A binder for this site has to satisfy two kinds of chemistry at once: strands that offer backbone hydrogen bonds and nonpolar side chains, and a scattering of charged residues that are costly to strip of water. The target was an Actinomycetes protein containing a pyruvate phosphate dikinase AMP/ATP-binding domain, and the binder was a 70-residue minibinder.

Target sequence: MDGDLFAVRSSANCEDGALNSFAGIFESRLCVPRSEVTDAVTAVRASAHTERCKVYLDQVGLSSTQISMDVIVQRMLSARIAGVAFSRHPLRPDSGTLIEVVHGLGETLVGGQSHGDQIELDAKGNTLTYQVAHQSHRLVAGPVRPVREPVPLLEQSAMKMTAGEIAEIDALVRALRTRMGCEIDVEFAYAKNDLYLLQARPLTGSTS

Starting binder: MSPRIIIIQSEFVIREENGKYHLEKYSADGKLLSKSKEYDSLDEVLSNDLDSEIDEELEEFLEEIEEANR

The predicted pose of the binder on its target:
């Protein structure tokens, strides 16, 4: 048994196409063992029908018939670092790749919270700025649940990515942008020294 | 210098529409890789498709790691 763990989470959509952050209202389960994935899917789906969820939807002016519910299953990695990269800075159209990265597991950045290093590259791929974020604790995958553990003192304010890793992410982002034909939002992780692409999607809205 | 192998993870999406259930598999870049048939219950999609797709994904992933480490 390789001890693979899974994330099982809901994804809710409005019928009129409006996406929003329902984070925190619908259930997600992390560190789900392979043998428990089907039970976790059932539980996560059932969470959309709780009274708490109904109260929230009513408060924001939505009915349950306007919401469709998908359940997403994805393998969790034992990530050393995890982050998000954008093919350009939203406020500087002639910029290069923008990277945000944390120690340990990166909870998906769909909810909009980021406290990682912020790295901006120019159009040629050179690092323009590297802003280090202090991080005293990191989230790691435990055998049953995610566990917060201290980051070693010398690493808490040190750069999280090497120049080589930054170059790898830049190359990945450029290749994906070309393949997809649009500016993109990329989620990635490194487990040990192996780079994992977790998600790539079009950078939304403002670039038509 | 030498390119590293990039390991691409998929997402499995269990979708319910009009009282029917099915499984979709997406690549990390959002492309649909496969779509199961429709079932009348959640248990059917879980037992018929989800477990086997996860096991196939795990086997494929192990093969990719073995090749990268040769």

All structures and outcomes here were computed, so they are predictions of binding and not measurements. Each step mutated the baseline, the best binder so far, and was judged against it.

## Step 1: Q9I

Q9I, in the binder's N-terminal loop, was predicted to stabilize the complex. Gln9 had hydrogen-bonded to target Arg75 and lain against target Leu198. Isoleucine gave up the Arg75 contacts but nestled among target Gln74, Tyr196 and Leu198, keeping the backbone hydrogen bond to Leu197. Burying a nonpolar side chain here was probably worth more than the lost polar bonds. This design became the baseline.

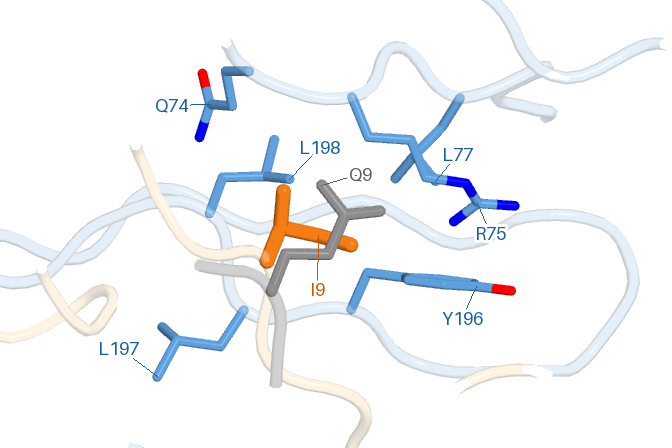
Q9I near target Gln74, Arg75, Tyr196 and Leu198, with the old side chain gray, the new one orange and target residues blue. In every panel, a dashed line is a polar contact in that particular model; the text goes by what most predictions agree on, which may be fewer bonds.

## Step 2: I7K

I7K, in the same loop, was predicted to destabilize the complex. Like isoleucine, lysine touched target Tyr196 and paired its backbone with Leu195 and Leu197, and it even added a salt bridge to Asp194. The contacts alone did not explain the loss, though β-branched isoleucine may better support an extended backbone. Ile7 stayed.

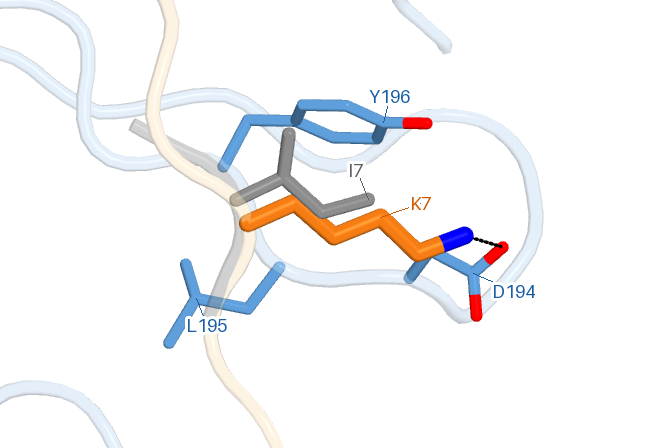
I7K beside target Asp194, Leu195 and Tyr196.

## Step 3: E59S

The helix mutation E59S left predicted stability about the same. Neither glutamate nor serine made lasting contact with the target, and the baseline was kept.

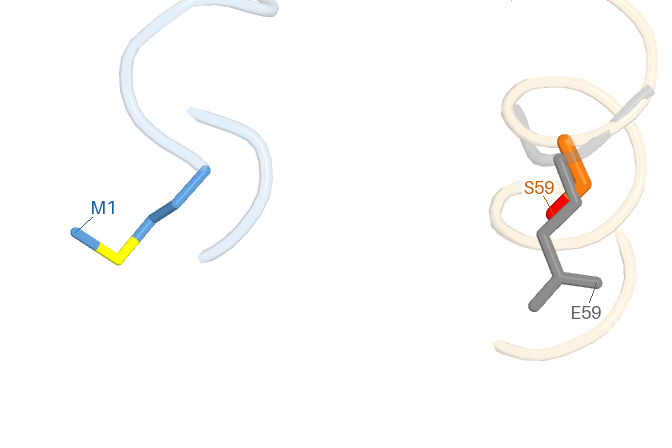
E59S with target Met1.

## Step 4: I14K

A large predicted destabilization followed I14K, in the binder's first strand. Ile14 had rested against target Val41 and Val71 while hydrogen-bonding to the Val71 backbone. With lysine, no reliable binding arrangement emerged, so its contacts could not be read. A charge was probably a poor fit between two valines, and the mutation was dropped.

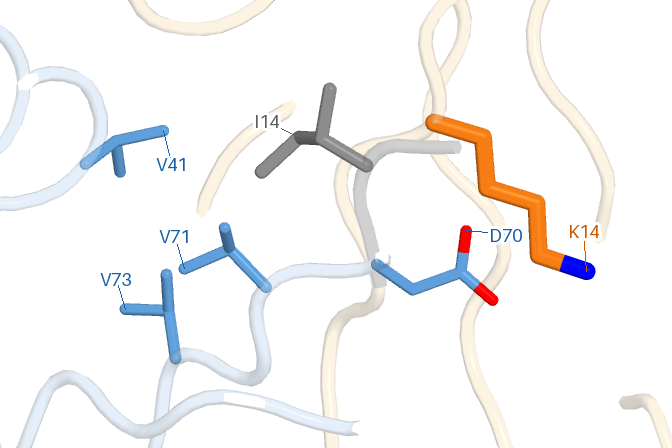
I14K near target Val41, Asp70, Val71 and Val73.

## Step 5: I6P and S52D

Together, I6P in the N-terminal loop and S52D in the helix were predicted to stabilize the complex. Pro6 kept isoleucine's contacts with target Leu172 and Leu195 and also reached Leu197, while position 52 had no persistent partner before or after. Binder Pro3 now met target Ala171, and binder Ile9 met target Leu77. Proline's ring may have stiffened the loop against the leucines, but this step could not separate the two mutations. Both entered the baseline.

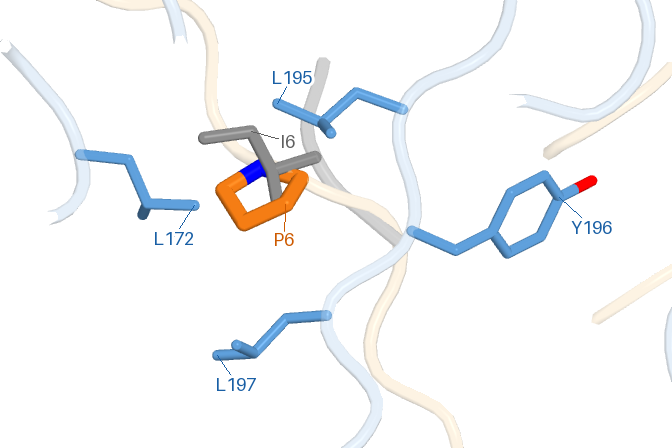
I6P among target Leu172, Leu195 and Leu197.

## Step 6: I65L

Predicted stability was essentially unchanged by I65L, in the helix. Isoleucine had only grazed target Tyr196, and leucine brushed Tyr196 and Asp194 just as lightly. Side-chain shape seemed to matter little at this edge, and Ile65 remained.

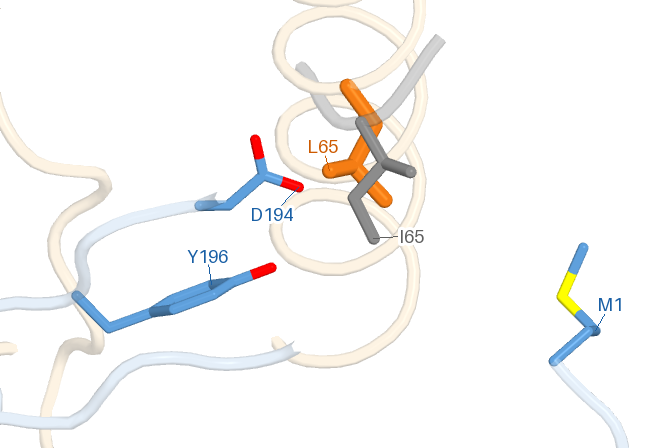
I65L near target Asp194 and Tyr196.

## Step 7: I8V

I8V, in the N-terminal loop, was predicted to be neutral. Both side chains leaned on target Leu197, which suggested that the smaller β-branched residue was enough for this contact. The baseline retained Ile8.

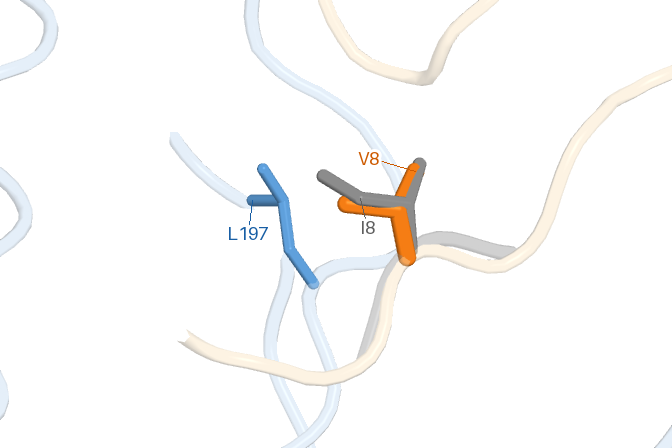
I8V beside target Leu197.

## Step 8: N69Q

At the end of the helix, N69Q made no appreciable difference to predicted stability. Asparagine's faint contact with target Asp194 disappeared with the longer amide, apparently at little cost. The mutation was not adopted.

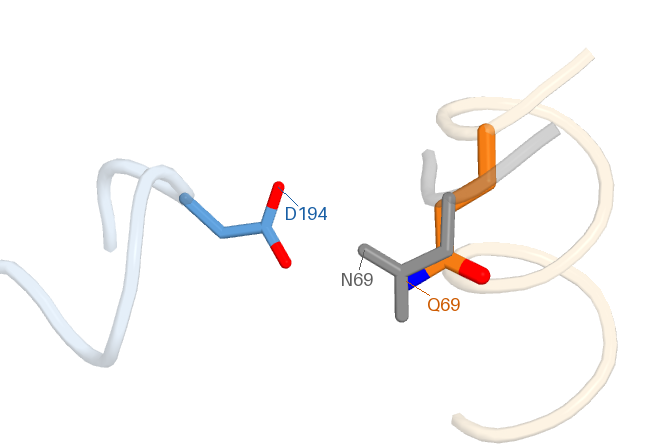
N69Q near target Asp194.

## Step 9: L62V

The helix mutation L62V was predicted neither to stabilize nor to destabilize the complex. Valine lost leucine's contact with target Met1, but binder Leu58 picked it up, perhaps compensating. Leu62 was kept.

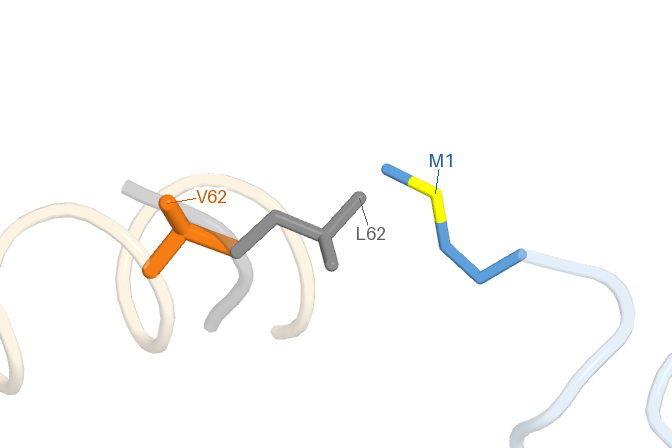
L62V with target Met1.

## Step 10: I14L

I14L was predicted to destabilize the complex. Leucine preserved both the backbone bond and the side-chain contact with target Val71, but no longer touched Val41. Since the two isomers differ in where they branch, this strand position seemed to need the right shape as well as hydrophobicity. Ile14 stayed.

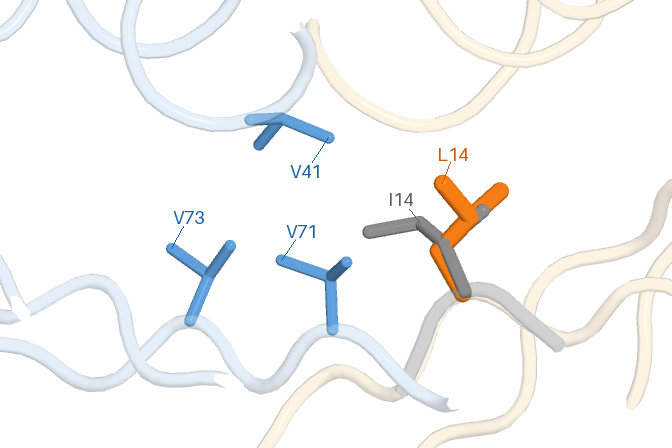
I14L near target Val41, Val71 and Val73.

## Step 11: I9T

With I9T, the complex was predicted to be less stable. Threonine kept the backbone pairing with target Leu197 and added a hydrogen bond to that backbone, but lost isoleucine's packing against target Gln74, Leu77, Tyr196 and Leu198. As with glutamine, polar bonding apparently could not replace nonpolar bulk, even from a β-branched residue. The baseline stood.

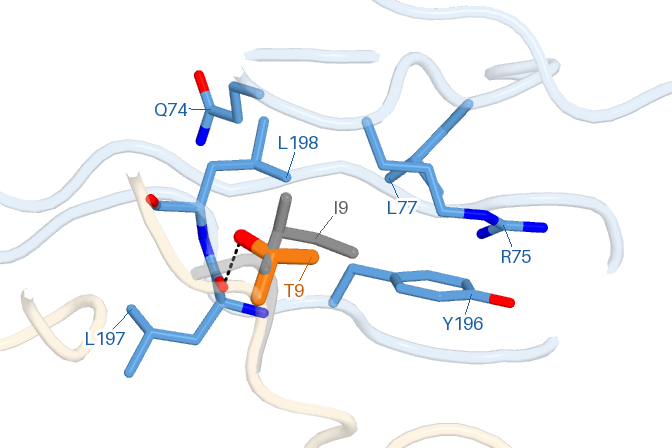
I9T among target Gln74, Leu77, Tyr196, Leu197 and Leu198.

## Step 12: D55E

D55E, in the helix, was predicted to destabilize the complex. Asp55 had formed a salt bridge with target Arg34, whereas glutamate found no stable partner. Binder Asp51 also lost its backbone hydrogen bond to that arginine. The extra methylene probably put the same charge in the wrong place, and Asp55 was retained.

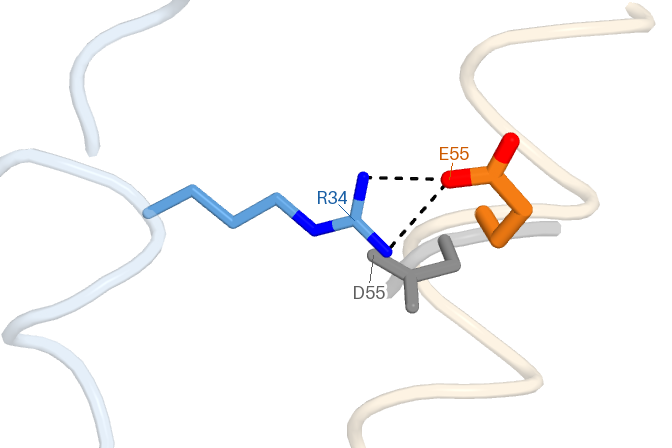
D55E beside target Arg34.

## Step 13: P6I and I9Q

Restoring two starting residues with P6I and I9Q was predicted to destabilize the complex strongly. Position 6 lost target Leu197. Gln9 regained a hydrogen bond to the target Arg75 backbone but let go of Gln74, Leu77 and Tyr196. Binder Asp52 was still present and evidently could not offset the thinner loop packing, though each reversion's share was unresolved. Pro6 and Ile9 stayed.

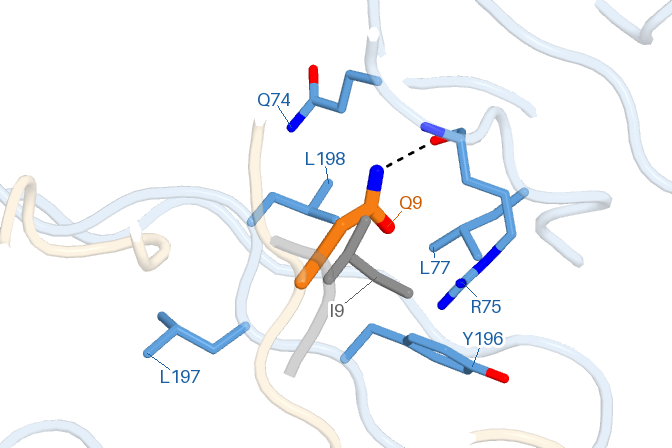
I9Q among target Gln74, Arg75, Leu77, Tyr196 and Leu198.

## Step 14: E57D

The helix mutation E57D was predicted to stabilize the complex. Glutamate had lacked a consistent partner, but aspartate formed a salt bridge with target Arg75. Binder Asn69 also gained a hydrogen bond to target Asp194, while binder Leu58 lost target Asp4 and Phe6. The shorter side chain plausibly held its carboxylate where the arginine could meet it. Asp57 joined the baseline.

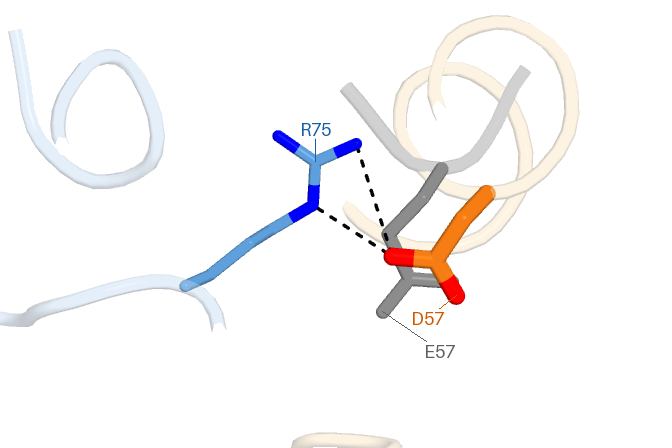
E57D beside target Arg75.

## Step 15: I7K and I14V

Combining I7K with I14V produced a large predicted destabilization. Lys7 again added a salt bridge to target Asp194. Val14 kept the backbone bond to target Val71 but lost isoleucine's packing on both Val41 and Val71. Because I7K alone had cost less on an earlier baseline, the undersized valine probably added to the damage. Neither mutation was kept.

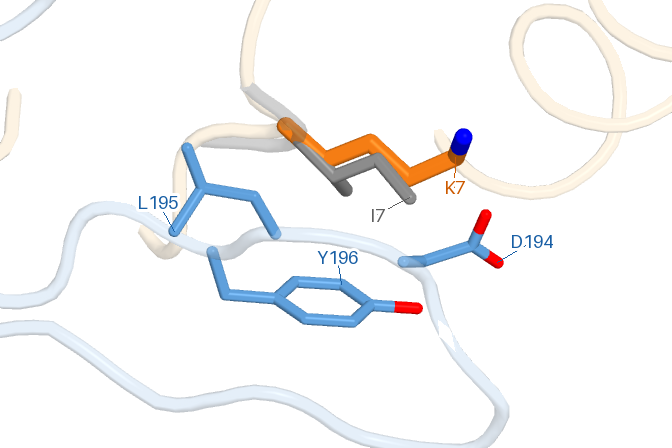
I7K near target Asp194, Leu195 and Tyr196.

## Step 16: I7K and S27R

The pair I7K and S27R was predicted to destabilize the complex. Lys7 bridged to target Asp194 as before. In a binder loop where Ser27 had made no regular contact, arginine brought a positive charge close to target Arg179. The binder shifted, separating its Pro6 from target Leu197 and its Ile14 from target Val71. Repulsion may have contributed, but it could not be disentangled from the lysine's effect. The baseline was unchanged.

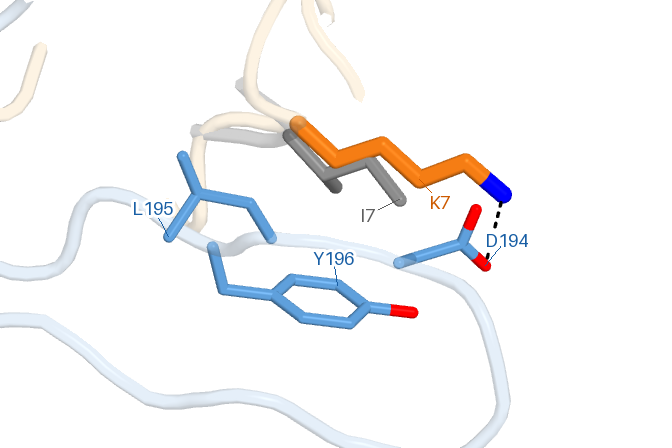
I7K with target Asp194, Leu195 and Tyr196.

## Step 17: I7K and E11Y

Predicted stability fell when I7K was paired with E11Y, in the first strand. Lys7 once more reached target Asp194. Tyr11 still lay against target Ile72 and Gln74 but could not keep glutamate's salt bridge to target Arg9. The binder moved, and its Pro6 and Ile8 both lost target Leu197. Either mutation could have been responsible, and both were discarded.

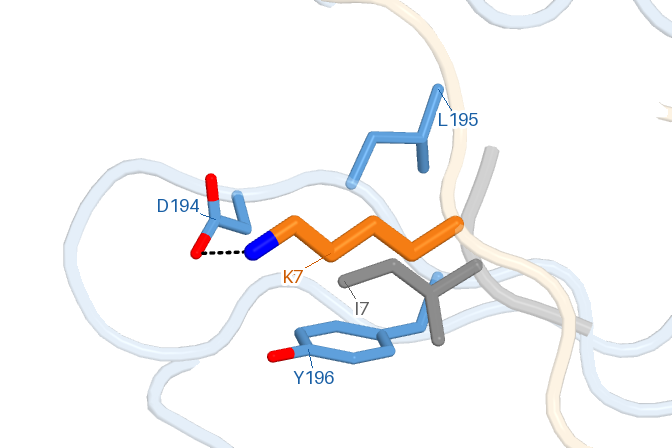
I7K alongside target Asp194, Leu195 and Tyr196.

## What this target wants

The best design was the baseline from step 14, carrying I6P, Q9I, S52D and E57D. Its complex was predicted to be far more stable than the starting one, with a confidently modelled interface.

Final binder: MSPRIPIIISEFVIREENGKYHLEKYSADGKLLSKSKEYDSLDEVLSNDLDDEIDEDLEEFLEEIEEANR

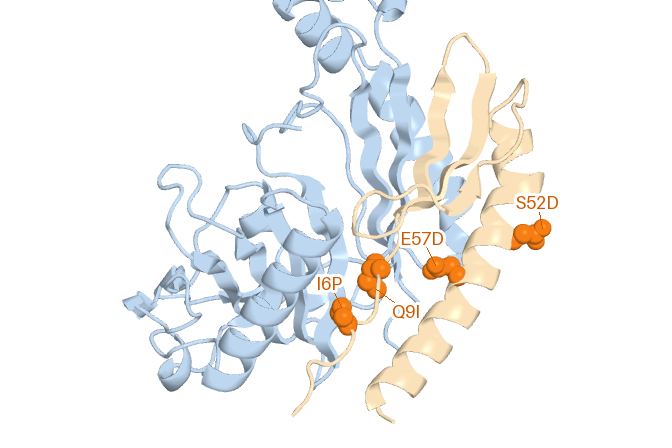
The final complex, with the target pale blue, the binder pale orange and side chains that differ from the start as orange spheres.

The predictions favored a binder that pairs its backbone with two target strands: positions 7 and 9 with Leu195 and Leu197, and positions 12 and 14 with Val73 and Val71. Along that stretch they favored isoleucine at 7 against target Tyr196, at 9 among target Gln74, Leu77, Tyr196 and Leu198, and at 14 between target Val41 and Val71. Position 8 accepted isoleucine or valine. Proline at 6 appeared to suit the target's leucine cluster, though it was never tested alone.

Around this core, the predictions favored acidic residues facing the target's arginines. Binder Asp55 at target Arg34 and binder Asp57 at target Arg75 each outperformed glutamate. Binder Glu11 at target Arg9 fitted the pattern, with weaker evidence. The conservative swaps at helix positions 62, 65 and 69, and serine at 59, offered nothing.

The changes to avoid, by these predictions, were lysine at 7, glutamine or threonine at 9, a charged or reshaped side chain at 14, and possibly a positive charge near target Arg179. At positions 7 and 9, an extra polar bond did not make up for giving up isoleucine.